Designing a nanobody against an oxygenase ferredoxin

The target was the ferredoxin subunit of a non-heme iron oxygenase from Pseudomonadota, or possibly one domain of it. Its site combined strands, loops and short helical stretches, with several acidic side chains beside a largely nonpolar patch.

Target sequence: MADWVDLIAKSDLEPEDVTPVEHGGRRLAVYDAPDGVYVTLATCTHGGADLTDGYFDGHLIECPLHQGCFDIRDGKPLGAPVTRPLKTFEARVVDGRVQVRL

Starting binder, a 114-residue nanobody: QVQLVESGGGLVQAEGSLRLSCLVSGDWRGSGSQGWYRQAPGKQREFVARIKSNGIIRYADSVRGRFTISKDNSKKTLYLQMGSLQPEDTAVYYCRLTTWGFYWGQGTQVTVSS

This is the structural model for those sequences.
């Protein structure tokens, strides 16, 4: 059942960056990208680092530990050392609020 | 469990400088991102600058080249050095800590006279 979950006000996001949000025991990364908002799990699939501490630009998130990169739109690993995709979630902004389908 | 207290605001002439400080107290270990926001009368609060725990810094375009964010982890203090101040910079400046939650300071008034 893919109900929309209210996460956070758009105005509370780190602008043009990634924001850590915890919901229901899950640590999520919320990205304020040029074309809209994206949501992934916050934990890198290589080594377990917190992606919200990483470098974000465009649609690319770089893990702070071993510099593995992912495309935030589909979670695709973009080369070594990362090989496993990042879990992504459908996201939208409604009435100034970021919502996600978990 | 975490409190933020801003200081260093005041009245300054255009082209002047001020240095804002934000002391973080309580159960905090230096994680997350620390930032400055400001709110002018009748306007929405806007982003000014942010520094992440890994040292990555971003500035709003309106302050780039004039303001410098820095921190001293040993003193649990975030700084904003504001130079070349203009009347448009007049606002209440707020410190924010983002670490799986948001913590805001009470704000400090900066007034730039022409």
């Amino acid at each position: 059942m893919a109900d929309w979950v209210d996460l956070i006000a758009k105005s509370d996001l780190e602008p043009e960056d990634v924001t850590p949000v915890e919901h229901g025991g899950r640590r999520l990364a919320v990205y304020d990208a040029p074309d809209g908002v994206y949501v992934t799990l916050a934990t890198c699939t290589h080594g377990g680092a917190d992606l919200t501490d990483g470098y974000f630009d465009g649609h690319l998130i770089e893990c702070p530990l071993h510099q593995g990169c992912f495309d935030i739109r589909d979670g695709k690993p973009l080369g070594a050392p990362v090989t496993r995709p990042l879990k992504t979630f459908e996201a939208r902004v409604v009435d100034g609020r970021v919502q996600v389908r978990l | 469990q975490v409190q933020l207290v801003e200081s260093g605001g005041g009245l300054v002439q255009a082209e002047g400088s001020l240095r804002l400080s934000c002391l973080v107290s309580g159960d905090w270990r230096g994680s997350g991102s620390q930032g400055w926001y400001r709110q002018a009368p009748g306007k929405q609060r806007e982003f000014v600058a942010r520094i992440k725990s890994n040292g990555i810094i971003r500035y709003a375009d309106s302050v780039r080249g004039r303001f410098t964010i820095s921190k001293d982890n040993s003193k649990k203090t975030l700084y904003l050095q504001m130079g070349s101040l203009q009347p448009e910079d007049t606002a209440v400046y707020y410190c924010r800590l983002t670490t799986w939650g948001f913590y805001w300071g009470q704000g400090t008034q900066v007034t730039v006279s022409s």

Numbering runs sequentially along each chain and follows no antibody scheme. Every structure and every effect on binding was a computational call, not a measurement.

In the starting model, the binder's Arg50, Lys52, Arg58 and Arg96 formed salt bridges with target Glu14, Asp17 or both, while its Ser33 and Thr98 hydrogen-bonded to Glu14. The binder's CDR2 loop ran along target Thr52 to Phe56. In CDR3, Trp100 covered target Pro20, Val21, Glu22, Arg27 and Ala42, and Phe102 rested on target Ile8, Asp12 and Thr19. Each step edited the working design, meaning the best binder so far, and was compared with it.

1. I56M/F102P in the binder was expected to lower affinity for the target sharply. Ile56 in CDR2 had rested against target Tyr55, and Phe102 had supplied an aromatic ring near target Ile8. Proline removes that ring and restricts the backbone, which may have disturbed CDR3. The variant could not be placed reliably on the target, so its contacts were unknown, and both edits were dropped.

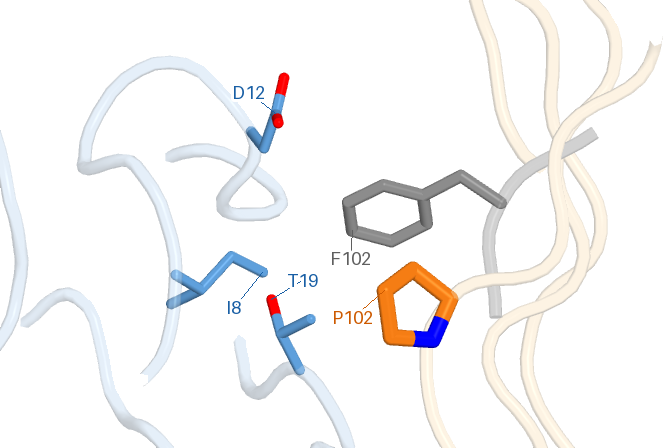
F102P beside target Ile8, Asp12 and Thr19, with the old side chain in gray, the new one in orange and target residues in blue. Each close-up shows one of several predicted models, with close polar atoms joined by dashes; the discussion ignores those that don't recur across predictions.

2. Following I56L/F102P, the complex showed impaired predicted binding. Leu56 still met target Tyr55, but Pro102 made no lasting contact. The binder also lost the Arg96 salt bridge to target Glu14 and the packing of Arg50 against target Asp17. Alongside proline, leucine thus fared less badly than methionine at position 56. The lost contacts suggested a cost from proline, although it was never tried alone. The starting design stayed.

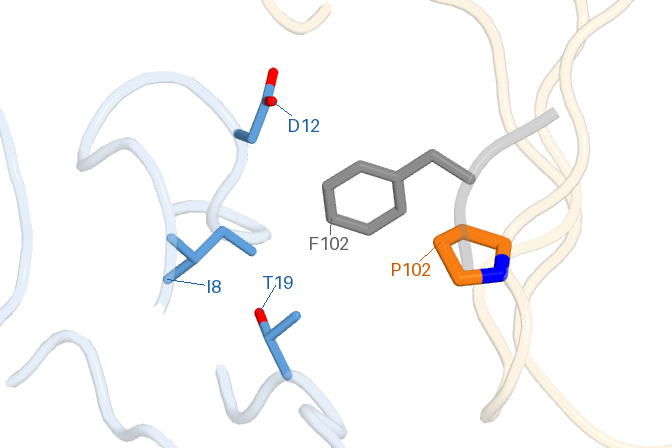
F102P near target Ile8, Asp12 and Thr19.

3. Carrying S31D/R58M, the nanobody was predicted to bind more strongly than the working design. Position 31 in CDR1 had no stable contact before or after. Met58 in CDR2 gave up arginine's salt bridge to target Asp17 and its hydrogen bonds to the backbone of Glu16 and Phe56. Elsewhere, binder Arg50 gained a bond to the target's Pro15 backbone and Thr98 settled against Glu14, but the binder's Ser33 bond disappeared and its Arg29 approached the like-charged target Arg27. These mixed changes did not clearly explain the gain. Both edits were carried forward.

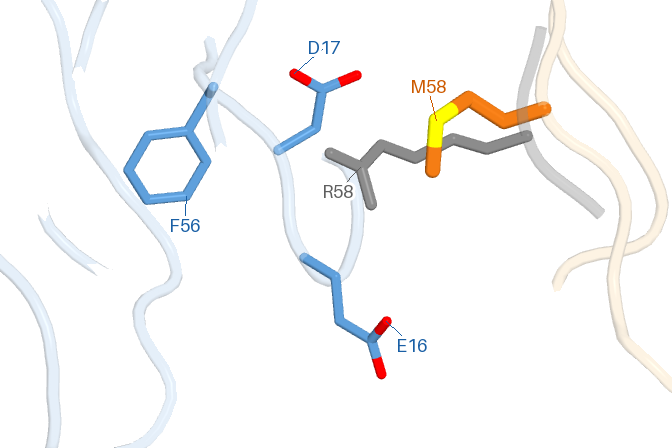
R58M with target Glu16, Asp17 and Phe56.

4. S53W/T98I was expected to lower affinity greatly, and no dependable complex emerged. Ser53 in CDR2 had hydrogen-bonded to target Asp53, while Thr98 in CDR3 had bonded to target Glu14 and touched Pro20. Isoleucine is branched like threonine but has no hydroxyl to offer a carboxylate. That was a plausible cause, though this step could not separate the edits. Neither was kept.

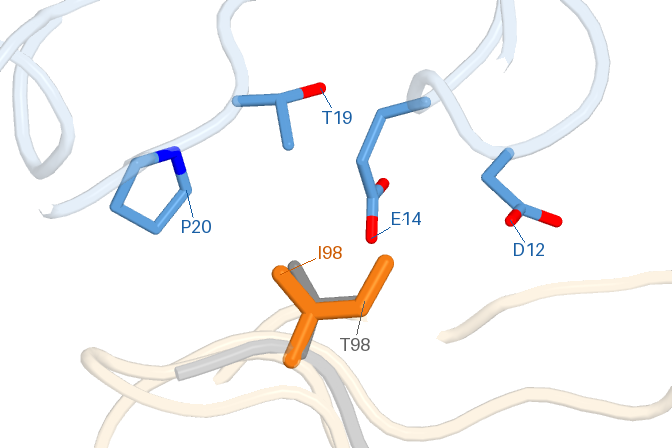
T98I among target Asp12, Glu14, Thr19 and Pro20.

5. Following K52R, modelled binding was impaired. Arginine preserved this CDR2 position's salt bridge to target Asp17 and its bonds to the Thr52 and Gly54 backbone. However, it leaned on Asp17 in place of Asp53, and binder Asn54 lost its bond to the target's Asp53 backbone. Contacts gained elsewhere did not compensate. The larger charged group apparently fitted less well, and lysine stayed.

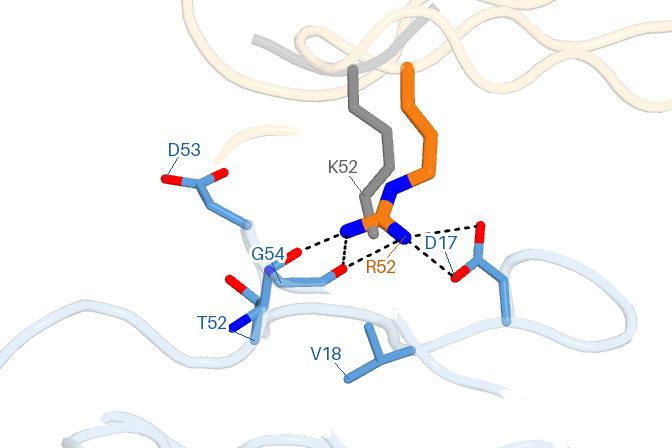
K52R with target Asp17, Val18, Thr52, Asp53 and Gly54.

6. Carrying R29K/K52V, the nanobody was predicted to be a far weaker binder than the working design, with no trustworthy placement on the target. R29K conserved a positive charge in CDR1, whereas valine could supply neither the salt bridge nor the hydrogen bonds of binder Lys52. K52V was therefore the likelier cause, though it was not isolated. Both edits were discarded.

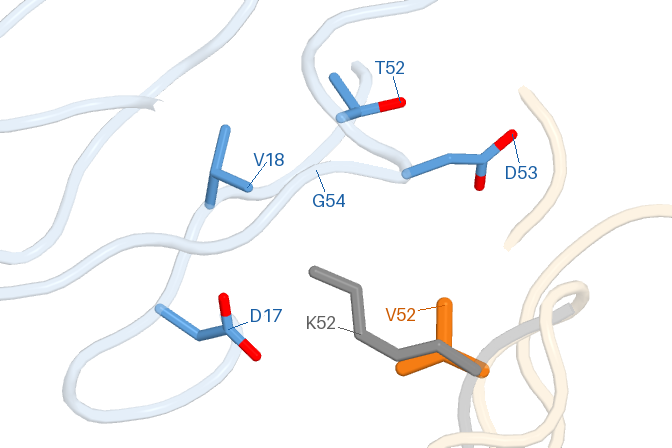
K52V beside target Asp17, Val18 and Thr52 to Gly54.

7. R29S/S53W was expected to lower affinity. Ser29 removed the positive charge near target Arg27, and Trp53 both touched and hydrogen-bonded to target Asp53. Yet binder Arg50 lost its packing on target Glu14 and its bond to Pro15, and binder Lys52 lost its bond to target Thr52. These losses in CDR2 may have outweighed the contacts gained, and the pair was set aside.

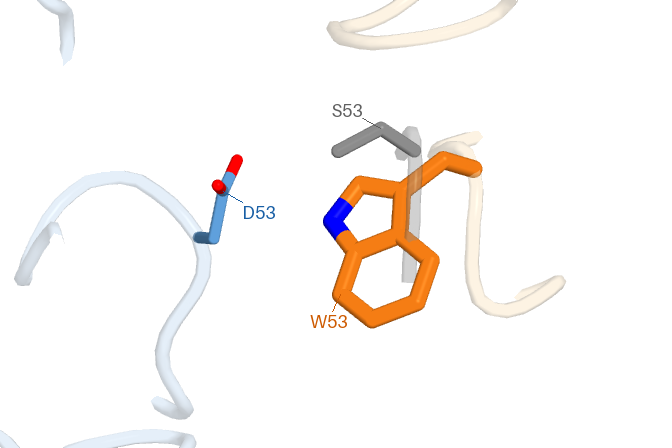
S53W next to target Asp53.

8. Following T99F, the complex showed severely impaired predicted binding. Thr99 in CDR3 had only grazed target Pro20, and phenylalanine found no stable partner. The small contact shifts elsewhere did not account for so large a loss. Threonine may have helped shape the loop between binder Thr98 and Trp100, and it was retained.

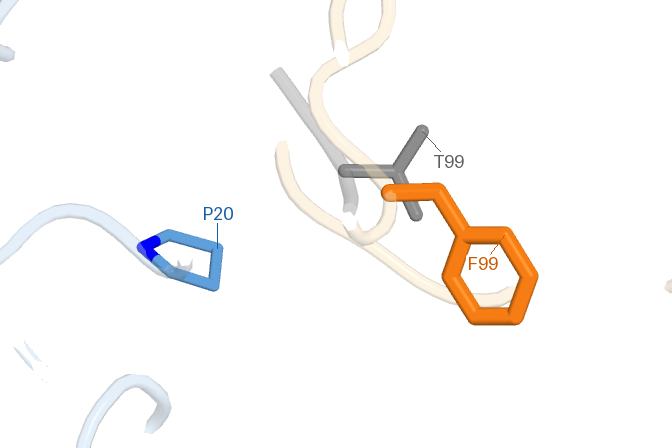
T99F near target Pro20.

9. Carrying K52R/T98I, the nanobody was computed to bind far more weakly than the working design, and its position on the target became uncertain. K52R alone had been less damaging in step 5, which pointed to T98I for the additional loss. As in step 4, a reasonable inference was that target Glu14 favored a small hydroxyl-bearing neighbor over a larger hydrocarbon. The working design stood.

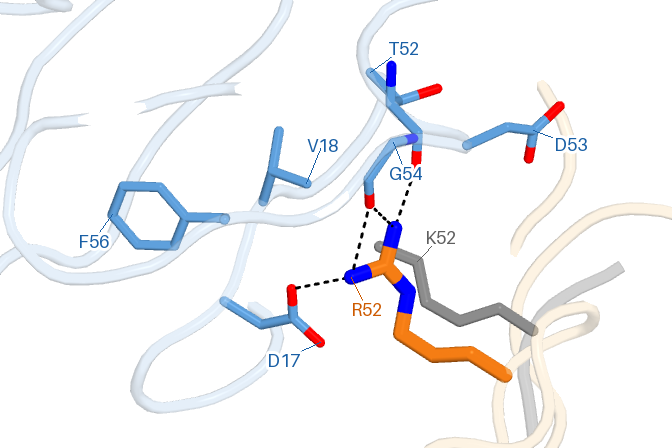
K52R among target Asp17, Val18, Thr52 to Gly54, and Phe56.

10. T99D was expected to lower affinity steeply. Asp99 made no persistent contact, binder Arg50 lost its bond to target Pro15, and binder Thr98 no longer packed against target Glu14. Added negative charge could be unwelcome at an acidic site, but neutral phenylalanine had also fared very poorly here. A role for threonine in loop shape would fit both results, and Thr99 stayed.

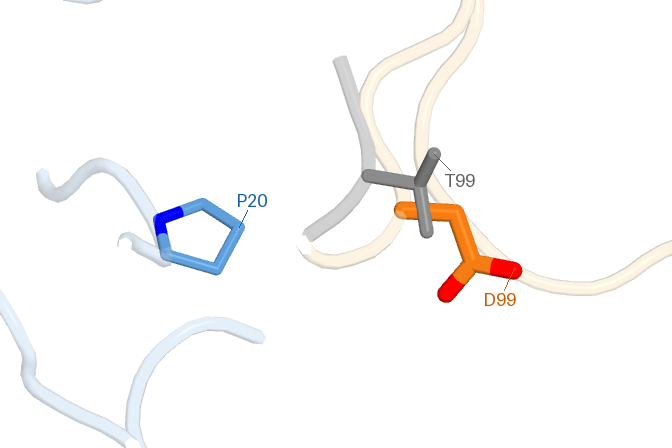
T99D near target Pro20.

11. Following R29P/S33Y, both in CDR1, predicted binding was impaired. Ser33 had merely brushed target Glu14. Tyr33 lay against target Glu14, Asp17 and Pro20, and hydrogen-bonded to Asp17 and the backbone of Val18 and Thr52, while Pro29 held no contact. The richer contacts did not explain the decline. Proline may have strained the loop, or tyrosine may have displaced water from the acids at a cost. Neither edit was kept.

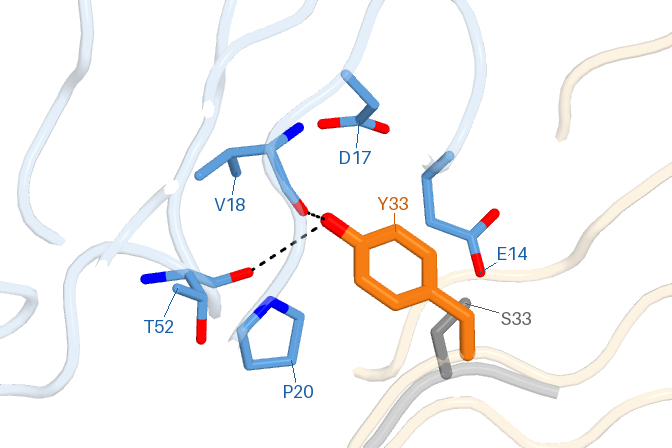
S33Y with target Glu14, Asp17, Val18, Pro20 and Thr52.

12. Carrying S53F, the nanobody was predicted to bind about as well as the working design. A hydrogen bond to target Asp53 was exchanged for packing against the same residue, with no changes elsewhere. Binder position 53 thus seemed to have room for a ring but gained nothing from it, and the edit was not adopted.

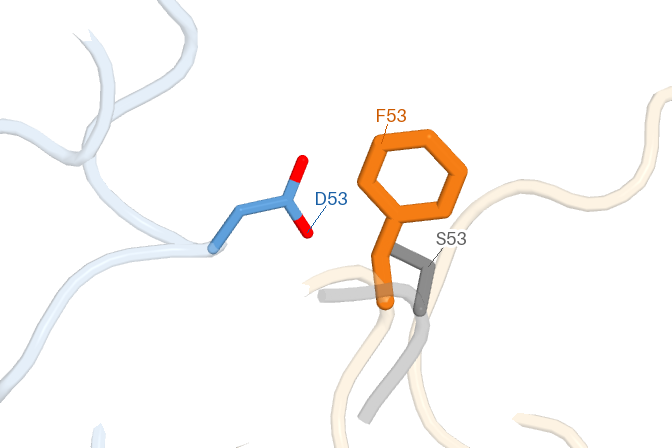
S53F next to target Asp53.

13. S53R/M58R was expected to raise affinity. Arg53 lay against target Asp53, the restored Arg58 again hydrogen-bonded to the backbone of target Glu16 and Phe56, and binder Ile56 gained contact with target Gly54. Extra positive charge in CDR2 plausibly suited the acidic surface, though neither edit could be credited alone. Both entered the working design, undoing R58M while keeping S31D.

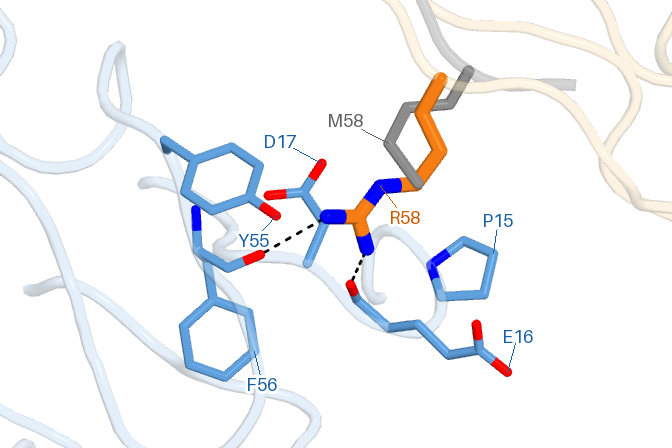
M58R with target Pro15, Glu16, Asp17, Tyr55 and Phe56.

14. Following R58Y/F102W, the modelled complex showed impaired binding. Tyr58 rested on target Asp17 but lacked arginine's bonds to the backbone. Trp102 kept target Ile8, left Asp12, reached Thr19 and Val21, and bonded to the Pro20 backbone. Other contacts appeared too, including a salt bridge from binder Arg53 to target Asp53, so the contacts gave no simple explanation. The pair was dropped.

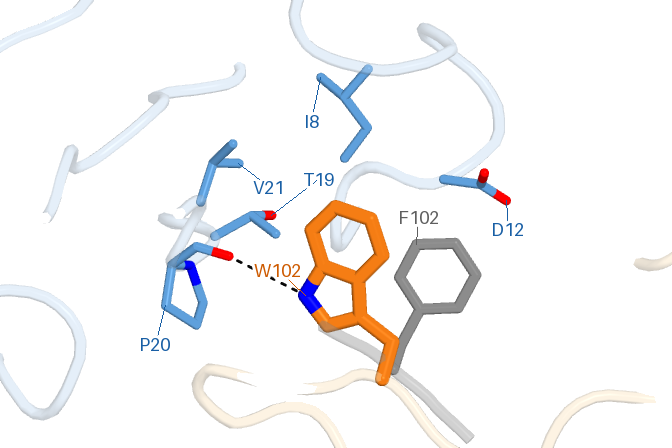
F102W among target Ile8, Asp12, Thr19, Pro20 and Val21.

15. Carrying F102Q, the nanobody was predicted to be a weaker binder than the working design. Phenylalanine had sat against target Ile8 and Asp12, whereas glutamine only skimmed these, Thr19 and Pro20. This single edit suggested that a flexible polar amide could not replace a broad nonpolar ring here. Phe102 stayed.

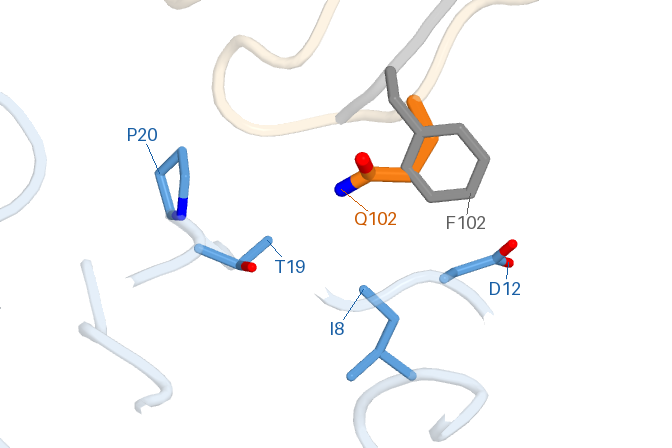
F102Q beside target Ile8, Asp12, Thr19 and Pro20.

16. S33T/R96I was expected to lower affinity drastically, and it yielded no reliable bound structure. Ser33 had made only glancing contact with target Glu14, but Arg96 in CDR3 had formed a salt bridge with it and bonded to the target's Asp12 backbone. An isoleucine side chain can do neither, making R96I the likelier cause, although S33T could have contributed. Both were rejected.

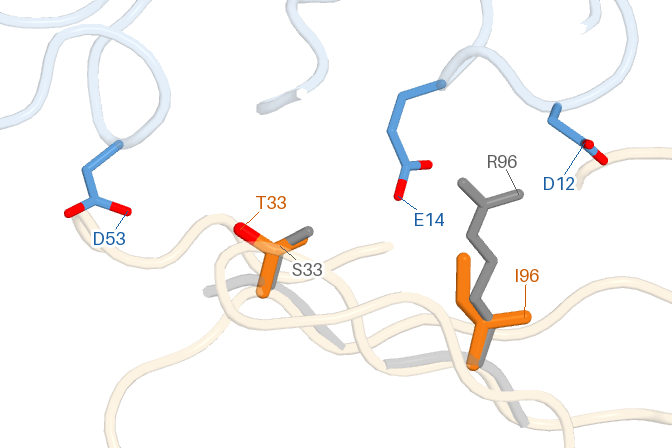
R96I and S33T, with the variant laid onto the earlier design's pose, near target Asp12, Glu14 and Asp53.

17. Following N54Y, the complex showed improved predicted binding. Asn54 in CDR2 had hydrogen-bonded to the backbone of target Asp53. Tyrosine gave up that bond but lay against Asp53 and reached target Pro64 and Leu65. Covering those nonpolar side chains probably repaid the lost bond, and the edit was kept.

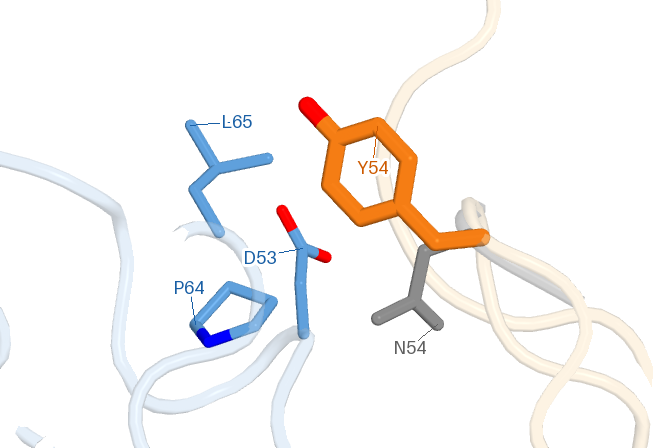
N54Y with target Asp53, Pro64 and Leu65.

The best design overall carried S31D/S53R/N54Y. It was predicted to bind far better than the starting nanobody, through a confidently modelled interface.

Final sequence: QVQLVESGGGLVQAEGSLRLSCLVSGDWRGDGSQGWYRQAPGKQREFVARIKRYGIIRYADSVRGRFTISKDNSKKTLYLQMGSLQPEDTAVYYCRLTTWGFYWGQGTQVTVSS

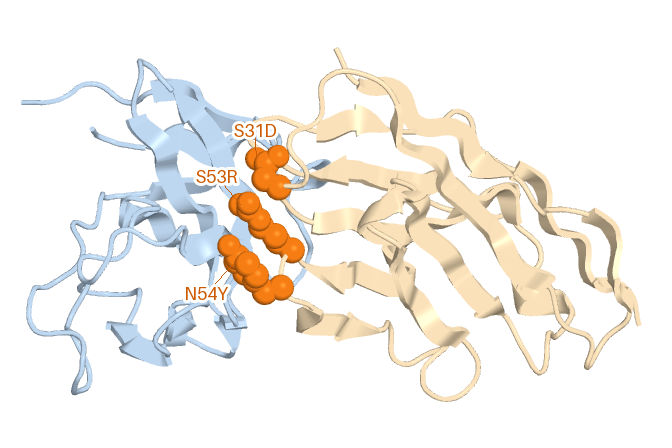
The whole final complex, with the target in pale blue, the binder in pale orange and the side chains changed by S31D/S53R/N54Y as orange spheres.

The predictions favored a binder that met the target's acids with well-fitted positive and polar groups. Binder Arg50 bridged target Glu14 and Asp17, Arg96 paired with Glu14, and Lys52 paired with Asp17, where lysine outperformed arginine. The hydroxyls of binder Thr98 and framework Tyr37 also bonded to Glu14. Binder Arg53 and Arg58 were favored as a pair, ending with a salt bridge to target Asp53 and a bond to the Glu16 backbone, respectively. Binder Asp31 had no demonstrated role of its own.

Around this charged center, the predictions favored aromatic rings at binder position 54, against target Pro64 and Leu65, and at 102, where phenylalanine met target Ile8. Binder Phe47, Ile56 and Trp100 covered target Pro15, Tyr55 and the Pro20 patch, respectively, though none was tested alone. The predictions argued against putting hydrocarbon side chains at binder positions 52, 96 or 98, removing the ring at 102, or replacing Thr99 with a bulky or acidic residue, even though it scarcely met the target.